The target was a carbonic anhydrase family protein from Tenacibaculum maritimum.

Target sequence: MDIISVDTKESISDKLQFDSYNKEIAIHDVINNGHSVQFNFEKGDYHTFRGTHYYLKQIHFHEPSEHTINGVRFPIAIHLVHESTDKKLLVFAVMAQEGKGSLPFDFLESYLPLKKNESKEVGKSFNLSNILPKKTAYYYYIGSLTTPPCTEGVNWIVFKAPITVSKMQIEKMHQSLPDHNYRPIQLLNGRTIEFSK

Starting nanobody, numbered sequentially along the chain: EVQLVESGGGLVQAGESLRLSCAASGSISGFDRVGWYRQPPGKQREGVAAIFKDGALNYAESVKGRFAISKANAKNTVYLQMNSLRPEDTAVYYCKVSGFLDFYWGQGTQVTVSS

A model of the two together, with the target as the first chain:
């Protein structure tokens, strides 16, 4: 997905509320499923988006990013996958670029690398606000999952500001992910991208 | 939500065999991993065997050659054939499925192997 900021319109709907990101959420395990490394979470609190409660289920990674913003592709994207009780999906995309190292990234990377189909129990709490940008402005659109079954009707929140990770952290993630674990840019097919300040 | 119910546990002598079954309340064919874990007395739960969506099989080193995992997607059932049982195989055995969004545990079935 290529997001062109001048082609977006401001959303009138209620903004995303970050209800759970100030709280610790336990990581159950991590697995290399052949598409990415995926950290699975125990049930925690929710975020609220447009009147619906979404619970974090898992995070996984892509290199390079599957989204571009104004033609810029990032070395890493972090996808945070949430589900509502009525099975609707909300996915956060956080871009990471080279800069100051990230202690939260060191923690997650301490479980890596994993071979394809390898998993590790984690059982430790993690505060996910540490991997979100401090500025929470975002783009919003309805799209699809990037892996089979490619479910449609997914709510995408793409944060405008990237986070920073060190060169060494980027290299470790590269060694830990399958080659080319991103999909080509998809057309909008007439969909409009919204933004929130 | 998928519910998992294990059966086939019990008390056996060392060297004997058991077959565990795990009945799922829904389809298991879509999960990334379907497998068995065990919790020995006083120890942390550990992986035993798994089947992945691409058909790959993994076994803990301690059970290779003795245990065999299989599944019947049409019956939504996972099996663990346990041969040449040893006292150190004594544990509560759990079925687990793991996917893109969810993971579910069974309630567990006790296996006790006496010398």
């Amino acid at each position: 997905m290529d997001i062109i900021s001048v082609d977006t319109k401001e959303s009138i709907s209620d903004k995303l509320q970050f209800d759970s990101y100030n709280k610790e959420i336990a990581i159950h395990d991590v697995i290399n499923n052949g598409h990415s490394v995926q950290f699975n979470f125990e049930k925690g609190d929710y975020h609220t988006f447009r009147g619906t409660h979404y619970y974090l289920k898992q995070i996984h990674f892509h290199e390079p990013s599957e989204h571009t913003i104004n033609g810029v592709r990032f070395p890493i994207a972090i996808h945070l996958v949430h589900e509502s009780t009525d099975k609707k999906l909300l996915v956060f995309a956080v871009m990471a670029q080279e800069g100051k190292g990230s202690l939260p990234f060191d923690f997650l990377e301490s479980y890596l690398p994993l071979k394809k189909n390898e998993s590790k129990e984690v059982g430790k709490s993690f505060n996910l606000s540490n991997i979100l940008p401090k500025k929470t402005a975002y783009y919003y659109y309805i799209g699809s999952l990037t892996t089979p079954p490619c479910t449609e009707g997914v709510n995408w929140i793409v944060f405008k500001a990237p986070i920073t990770v060190s060169k060494m952290q980027i290299e470790k993630m590269h060694q830990s992910l399958p080659d080319h674990n991103y999909r080509p840019i998809q057309l909008l097919n007439g969909r409009t991208i919204e933004f929130s300040k | 939500e998928v519910q998992l119910v294990e059966s086939g546990g019990g008390l056996v002598q060392a060297g004997e065999s058991l077959r565990l079954s795990c009945a799922a309340s829904g389809s298991i064919s879509g999960f990334d991993r379907v497998g068995w874990y065990r919790q020995p007395p006083g120890k942390q739960r550990e992986g035993v065997a798994a089947i992945f969506k691409d058909g790959a099989l993994n076994y803990a080193e301690s059970v290779k050659g003795r245990f065999a995992i299989s599944k019947a997607n049409a019956k939504n059932t996972v099996y663990l054939q346990m041969n040449s049982l040893r006292p150190e195989d004594t544990a509560v055995y759990y079925c687990k499925v793991s996917g893109f969004l969810d993971f579910y545990w069974g309630q567990g079935t006790q296996v006790t192997v006496s010398s």

All structures and binding outcomes described here came from computed predictions of the interface, and none was measured.

Round 1 changed D to P at binder position 32, a CDR1 residue that grazed target N33. The variant scored far below the starting design and could not be placed reliably on the target. With so little contact at stake, proline may have distorted the loop backbone.

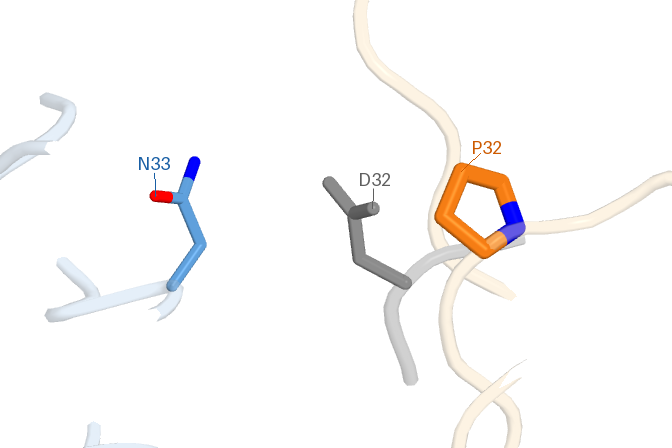
D to P at position 32 near target N33, with the old side chain gray, the new one orange and target residues blue. In every panel, a dashed line is a polar contact in that particular model; the discussion ignores those that don't recur across predictions.

Round 2 changed L to F at position 101 in CDR3, where leucine lay against target K57 and L89. Predicted binding was much worse, with no dependable pose. The larger, rigid ring may not have fitted the leucine's space.

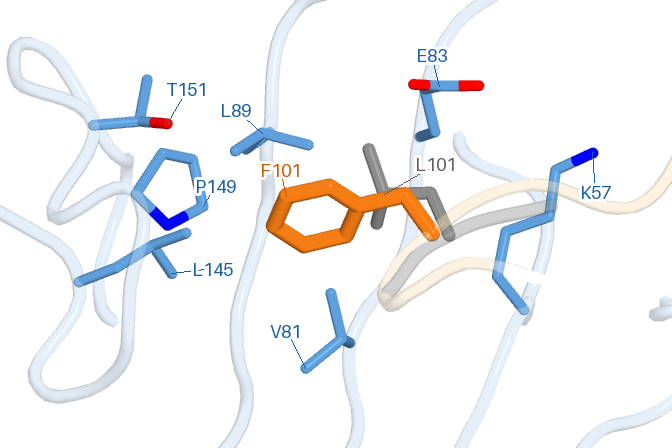
L to F at position 101, with target K57, E83 and L89 among the surrounding residues.

In round 3, N became T at position 58 in CDR2. The asparagine had only brushed target N117. This variant came out ahead in the prediction and became the running best. Threonine made no lasting contact with the target, so the contacts did not explain the gain.

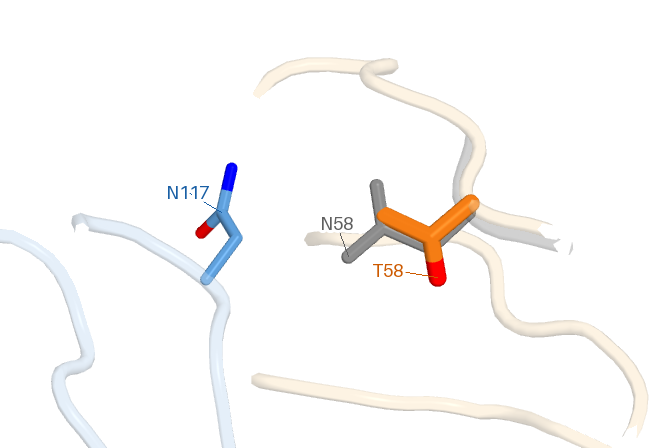
N to T at position 58, beside target N117.

Round 4 combined D to N at position 54, T back to N at 58, and F to Y at 103. Binder D54 had formed a salt bridge with target K116, T58 had no regular partner, and F103 had rested on target H28, N40, F41 and E42. The combination scored below the running best. N54 hydrogen-bonded to target N117 in place of the salt bridge, N58 again brushed N117, and Y103 kept only H28. Lost charge pairing, reduced packing and the reversal at 58 could each have contributed.

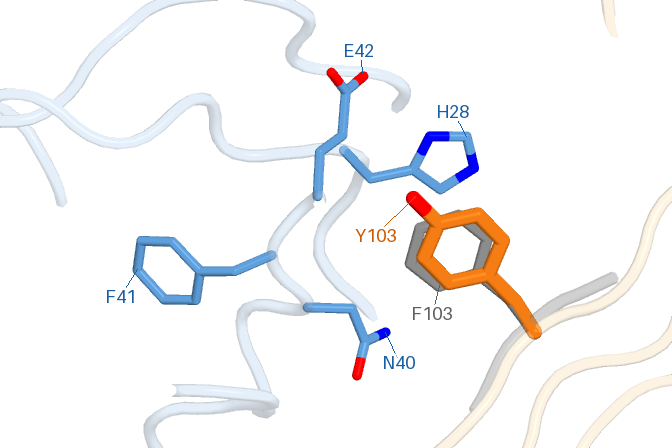
F to Y at position 103, with target H28, N40, F41 and E42.

Round 5 changed R to L at position 33, F to W at 52, and G to L at 99. The old residues had, respectively, packed against target I31, packed against N117 and made a backbone hydrogen bond to Q38. The variant fell far behind in the prediction, and its pose shifted. W52 lay against target N117 and E118 and hydrogen-bonded to the N117 backbone, but L33 and L99 found no stable partners. Binder F100 lost its backbone bonds to target Q38 and Q58, although it and L101 gained some packing. A side chain at 99 may have displaced CDR3, but that change was not isolated.

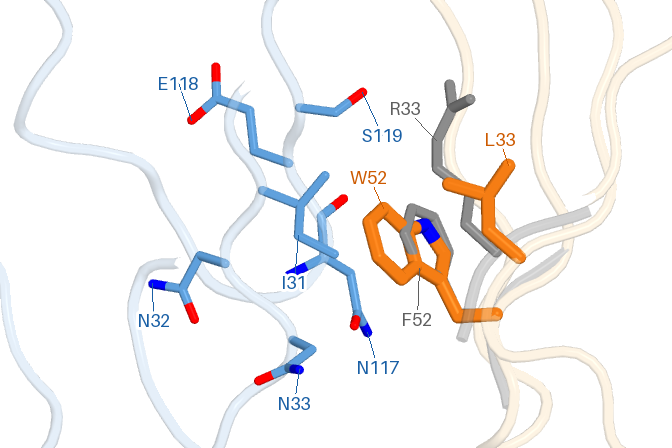
F to W at position 52 and R to L at 33, with target I31, N117, E118 and S119.

Round 6 changed S to R at position 98, a CDR3 residue in marginal contact with target D29. It was expected to reduce affinity sharply, and no reliable pose emerged. Arginine could in principle pair with aspartate, so the contacts left the loss in this background unexplained.

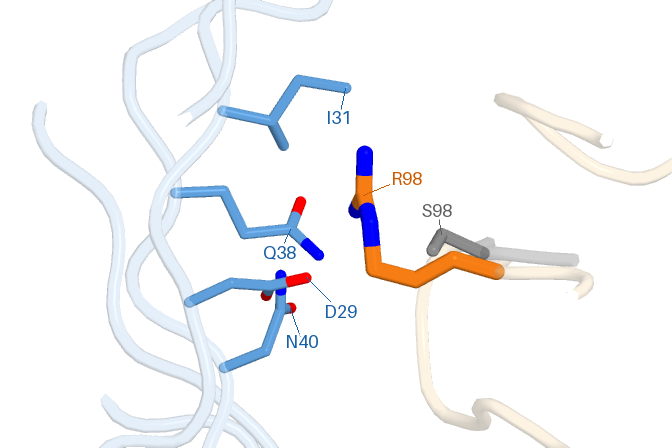
S to R at position 98, with target D29, I31, Q38 and N40.

In round 7, D became T at position 102 in CDR3. The aspartate had formed a salt bridge with target K57 while lying near the like-charged E83. The variant scored far below the running best and lacked a credible pose. Pairing with K57 probably mattered more than any repulsion from E83.

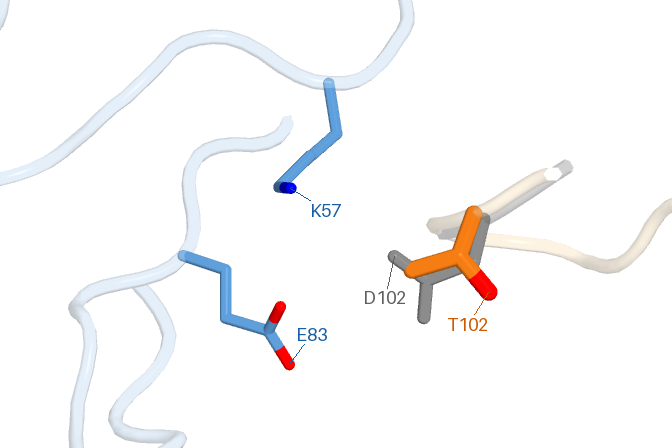
D to T at position 102, with target K57 and E83.

Round 8 brought together D to N at position 54, G to L at 99, and F to Y at 103. These sites had supplied the salt bridge to target K116, a backbone bond to Q38 and packing around H28 and N40. The design was predicted to bind much worse, and its placement was uncertain. The changes at 54 and 103 had left a pose intact in round 4, which cast suspicion on L99, though position 58 also differed.

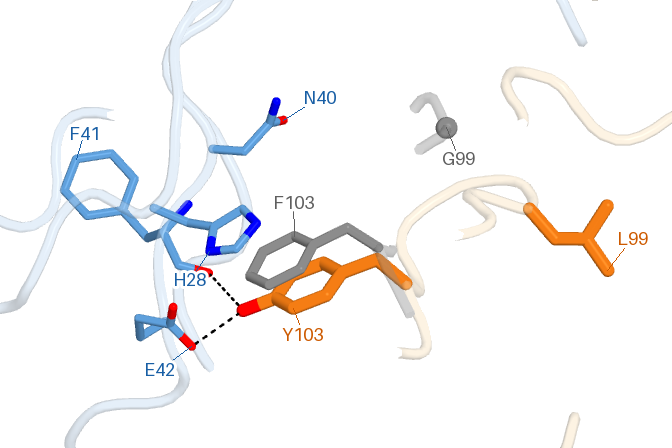
F to Y at position 103 and G to L at 99, with target H28, N40, F41 and E42.

Round 9 changed K to Q at position 96, S to K at 98, and D to E at 102. Binder K96 had hydrogen-bonded to target H28 and paired with D29, S98 had grazed D29, and D102 had paired with K57. The result came out far behind in the prediction, without a trustworthy pose. Glutamine removed a charge and glutamate lengthened a side chain, so both salt bridges may have suffered.

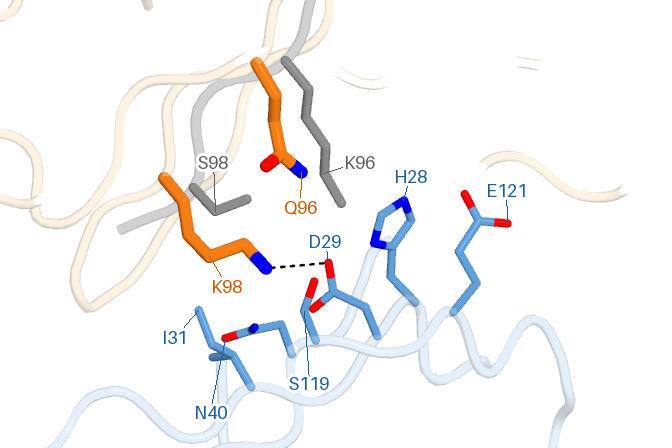
K to Q at position 96 and S to K at 98, near target H28, D29 and E121.

Round 10 changed F to L at position 100. This CDR3 phenylalanine had nestled among target Q58, H60, V81, L145 and P149, its backbone bonded to Q38 and Q58. Predicted binding dropped steeply, and no convincing pose remained. Leucine was probably too small to fill this partly hydrophobic pocket as the ring had.

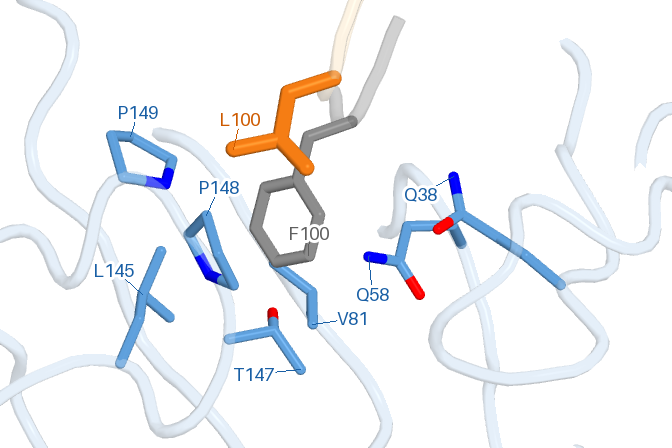
F to L at position 100, with target Q38, Q58, V81, L145 and P149.

Round 11 returned to the partner of target K57, changing D to L at position 102. The variant scored far below the running best and could not be positioned with confidence. Like threonine, leucine had no charge to offer the lysine, again suggesting that the salt bridge mattered.

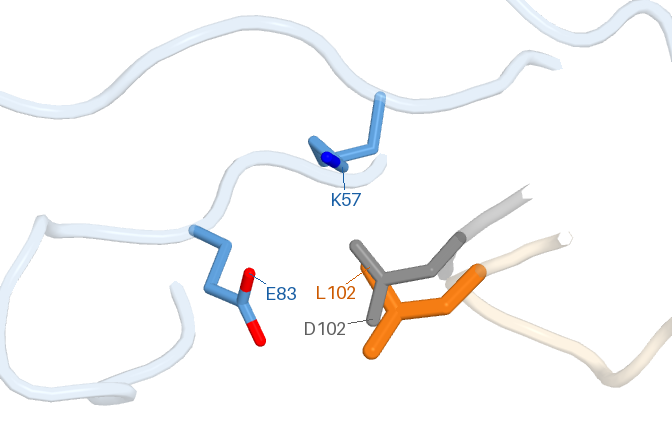
D to L at position 102, with target K57 and E83.

Round 12 changed S to D at position 98, F to L at 100, and F to Y at 103. The old residues had respectively brushed target D29, occupied the pocket by V81, and lain against H28 and its neighbors. The set was expected to reduce affinity greatly and gave no reliable pose. L100 alone had already caused a large loss, and D98 may have added repulsion from target D29.

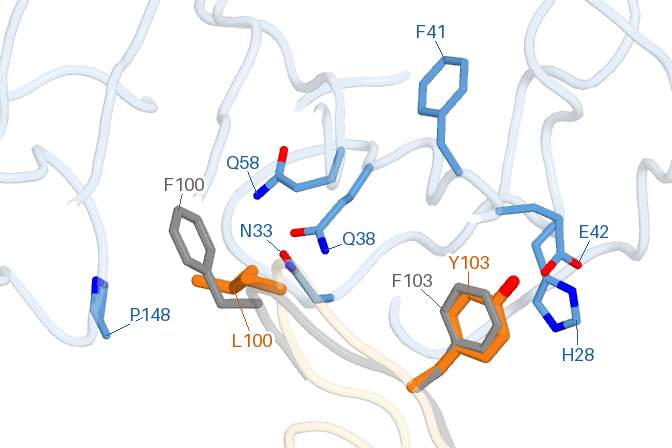
F to L at position 100 and F to Y at 103, overlaid on the earlier pose near target H28, Q38 and Q58.

Round 13 combined F to Y at position 52, K to R at 96, and S to R at 98. Binder F52 had packed against target N117, K96 had engaged H28 and D29, and S98 had skimmed D29. This design came out far behind in the prediction, with no settled pose. Because R98 alone had done likewise in this background, little could be inferred about the other changes.

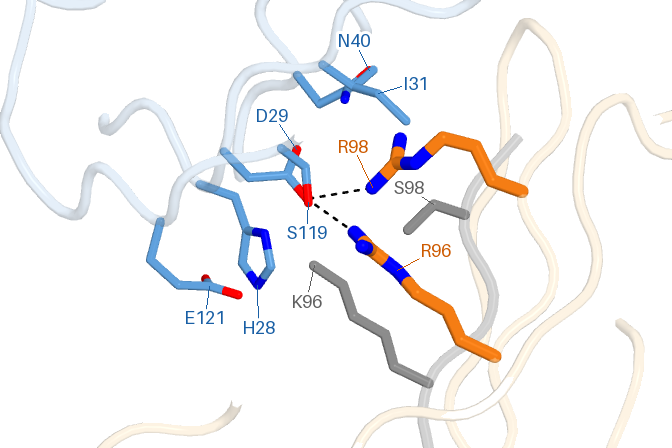
K to R at position 96 and S to R at 98, near target H28, D29 and N40.

Round 14 changed F to G at position 100, L to F at 101, and F to M at 103. These residues had covered the target's V81 pocket, K57 and L89, and the patch around H28, respectively. The variant was predicted to bind far worse and had no dependable placement. Glycine presumably left the pocket empty, and F101 had already scored poorly alone.

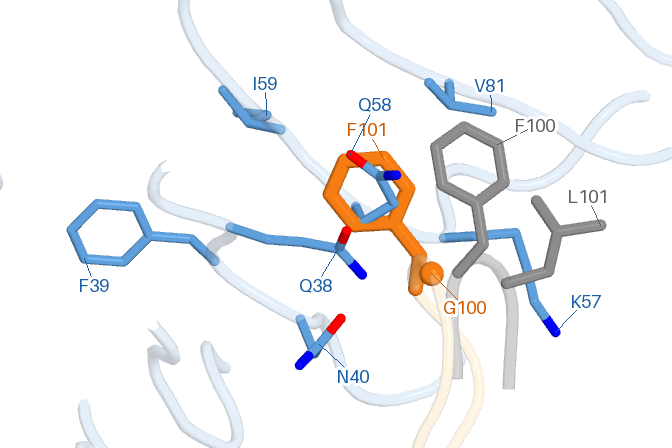
F to G at position 100 and L to F at 101, overlaid on the earlier pose near target Q38, K57, Q58 and V81.

Round 15 changed R to L at position 33, V to L at 34, and S to R at 98. Binder R33 had packed against target I31, V34 had no consistent contact, and S98 had grazed D29. The combination scored far above the running best and replaced it. R98 formed a salt bridge with target D29 and both hydrogen-bonded to and lay against N40. L33 kept the I31 contact, L34 stayed clear of the target, and framework Y37 reached target E121. Binder G99 lost its bond to target Q38, while L101 left L89 and F103 left N40. Since R98 had scored poorly whenever R33 was present, removing that nearby bulky, positive side chain may have allowed it to fit. A contribution from L34 could not be excluded.

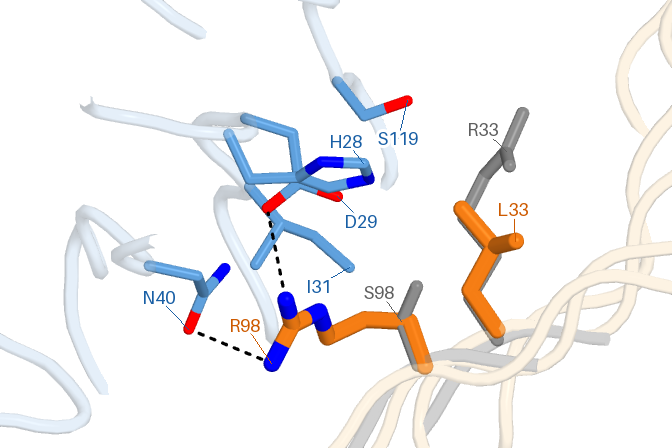
S to R at position 98 and R to L at 33, with target D29, I31 and N40.

Round 16 changed L to F at position 33, where leucine rested on target I31. Predicted binding became much worse. F33 only brushed I31, and binder R98 left target N40 to lie against D29 and I31. A new salt bridge between binder E1 and target K87 did not compensate. The ring may have crowded R98 out of position.

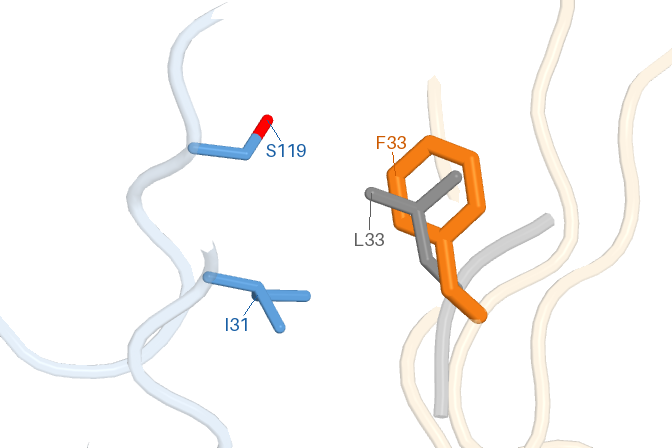
L to F at position 33, with target I31 and S119.

Round 17 changed G to D at position 99, by then only lightly touching target Q38. The variant fell far behind in the prediction and yielded no reliable pose. Together with the leucine variants, this suggested that the loop needed glycine's small size or backbone freedom.

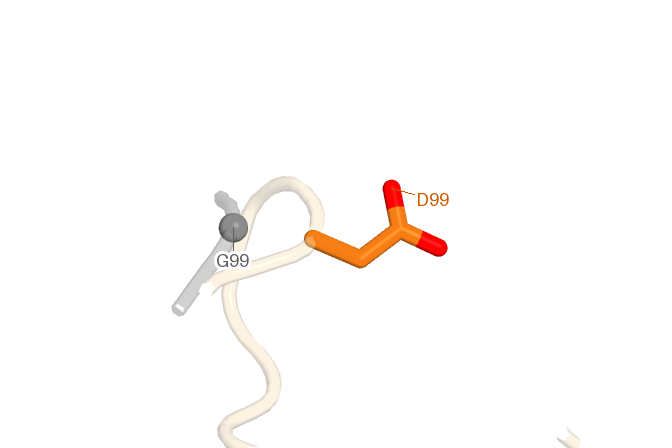
G to D at position 99, overlaid on the earlier pose, with no target residue close enough to draw.

The best design overall came from round 15 and carried R to L at position 33, V to L at 34, N to T at 58, and S to R at 98. It was predicted to bind far better than the start, with moderate confidence in the modelled interface.

Final sequence: EVQLVESGGGLVQAGESLRLSCAASGSISGFDLLGWYRQPPGKQREGVAAIFKDGALTYAESVKGRFAISKANAKNTVYLQMNSLRPEDTAVYYCKVRGFLDFYWGQGTQVTVSS

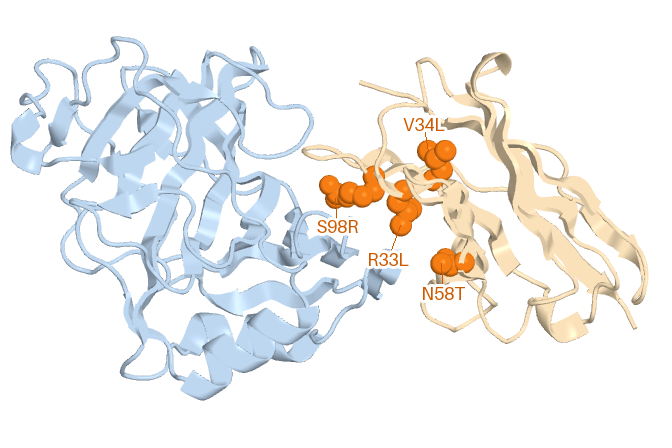
The final complex, with the target pale blue, the binder pale orange and side chains that differ from the start as orange spheres.

The predictions favored an interface carried mainly by binder CDR3. Aromatic F100 sat against target Q58, V81, L145 and P149, flanked by glycine at 99 and leucine at 101. Charges were complementary, with binder K96 facing target D29 and E121, R98 facing D29 and N40, and D102 facing K57. Arginine at 98 was favored only together with leucines at 33 and 34, the former resting on target I31. Threonine was preferred to asparagine at 58 despite making no steady contact. Binder F103 and W105 against target H28, F52 against N117 and D54 paired with K116 completed the main contacts, though none was tested alone. The predictions argued against proline at 32, phenylalanine at 33 or 101, replacing the glycine at 99, a smaller side chain at 100, and losing the negative charge at 102.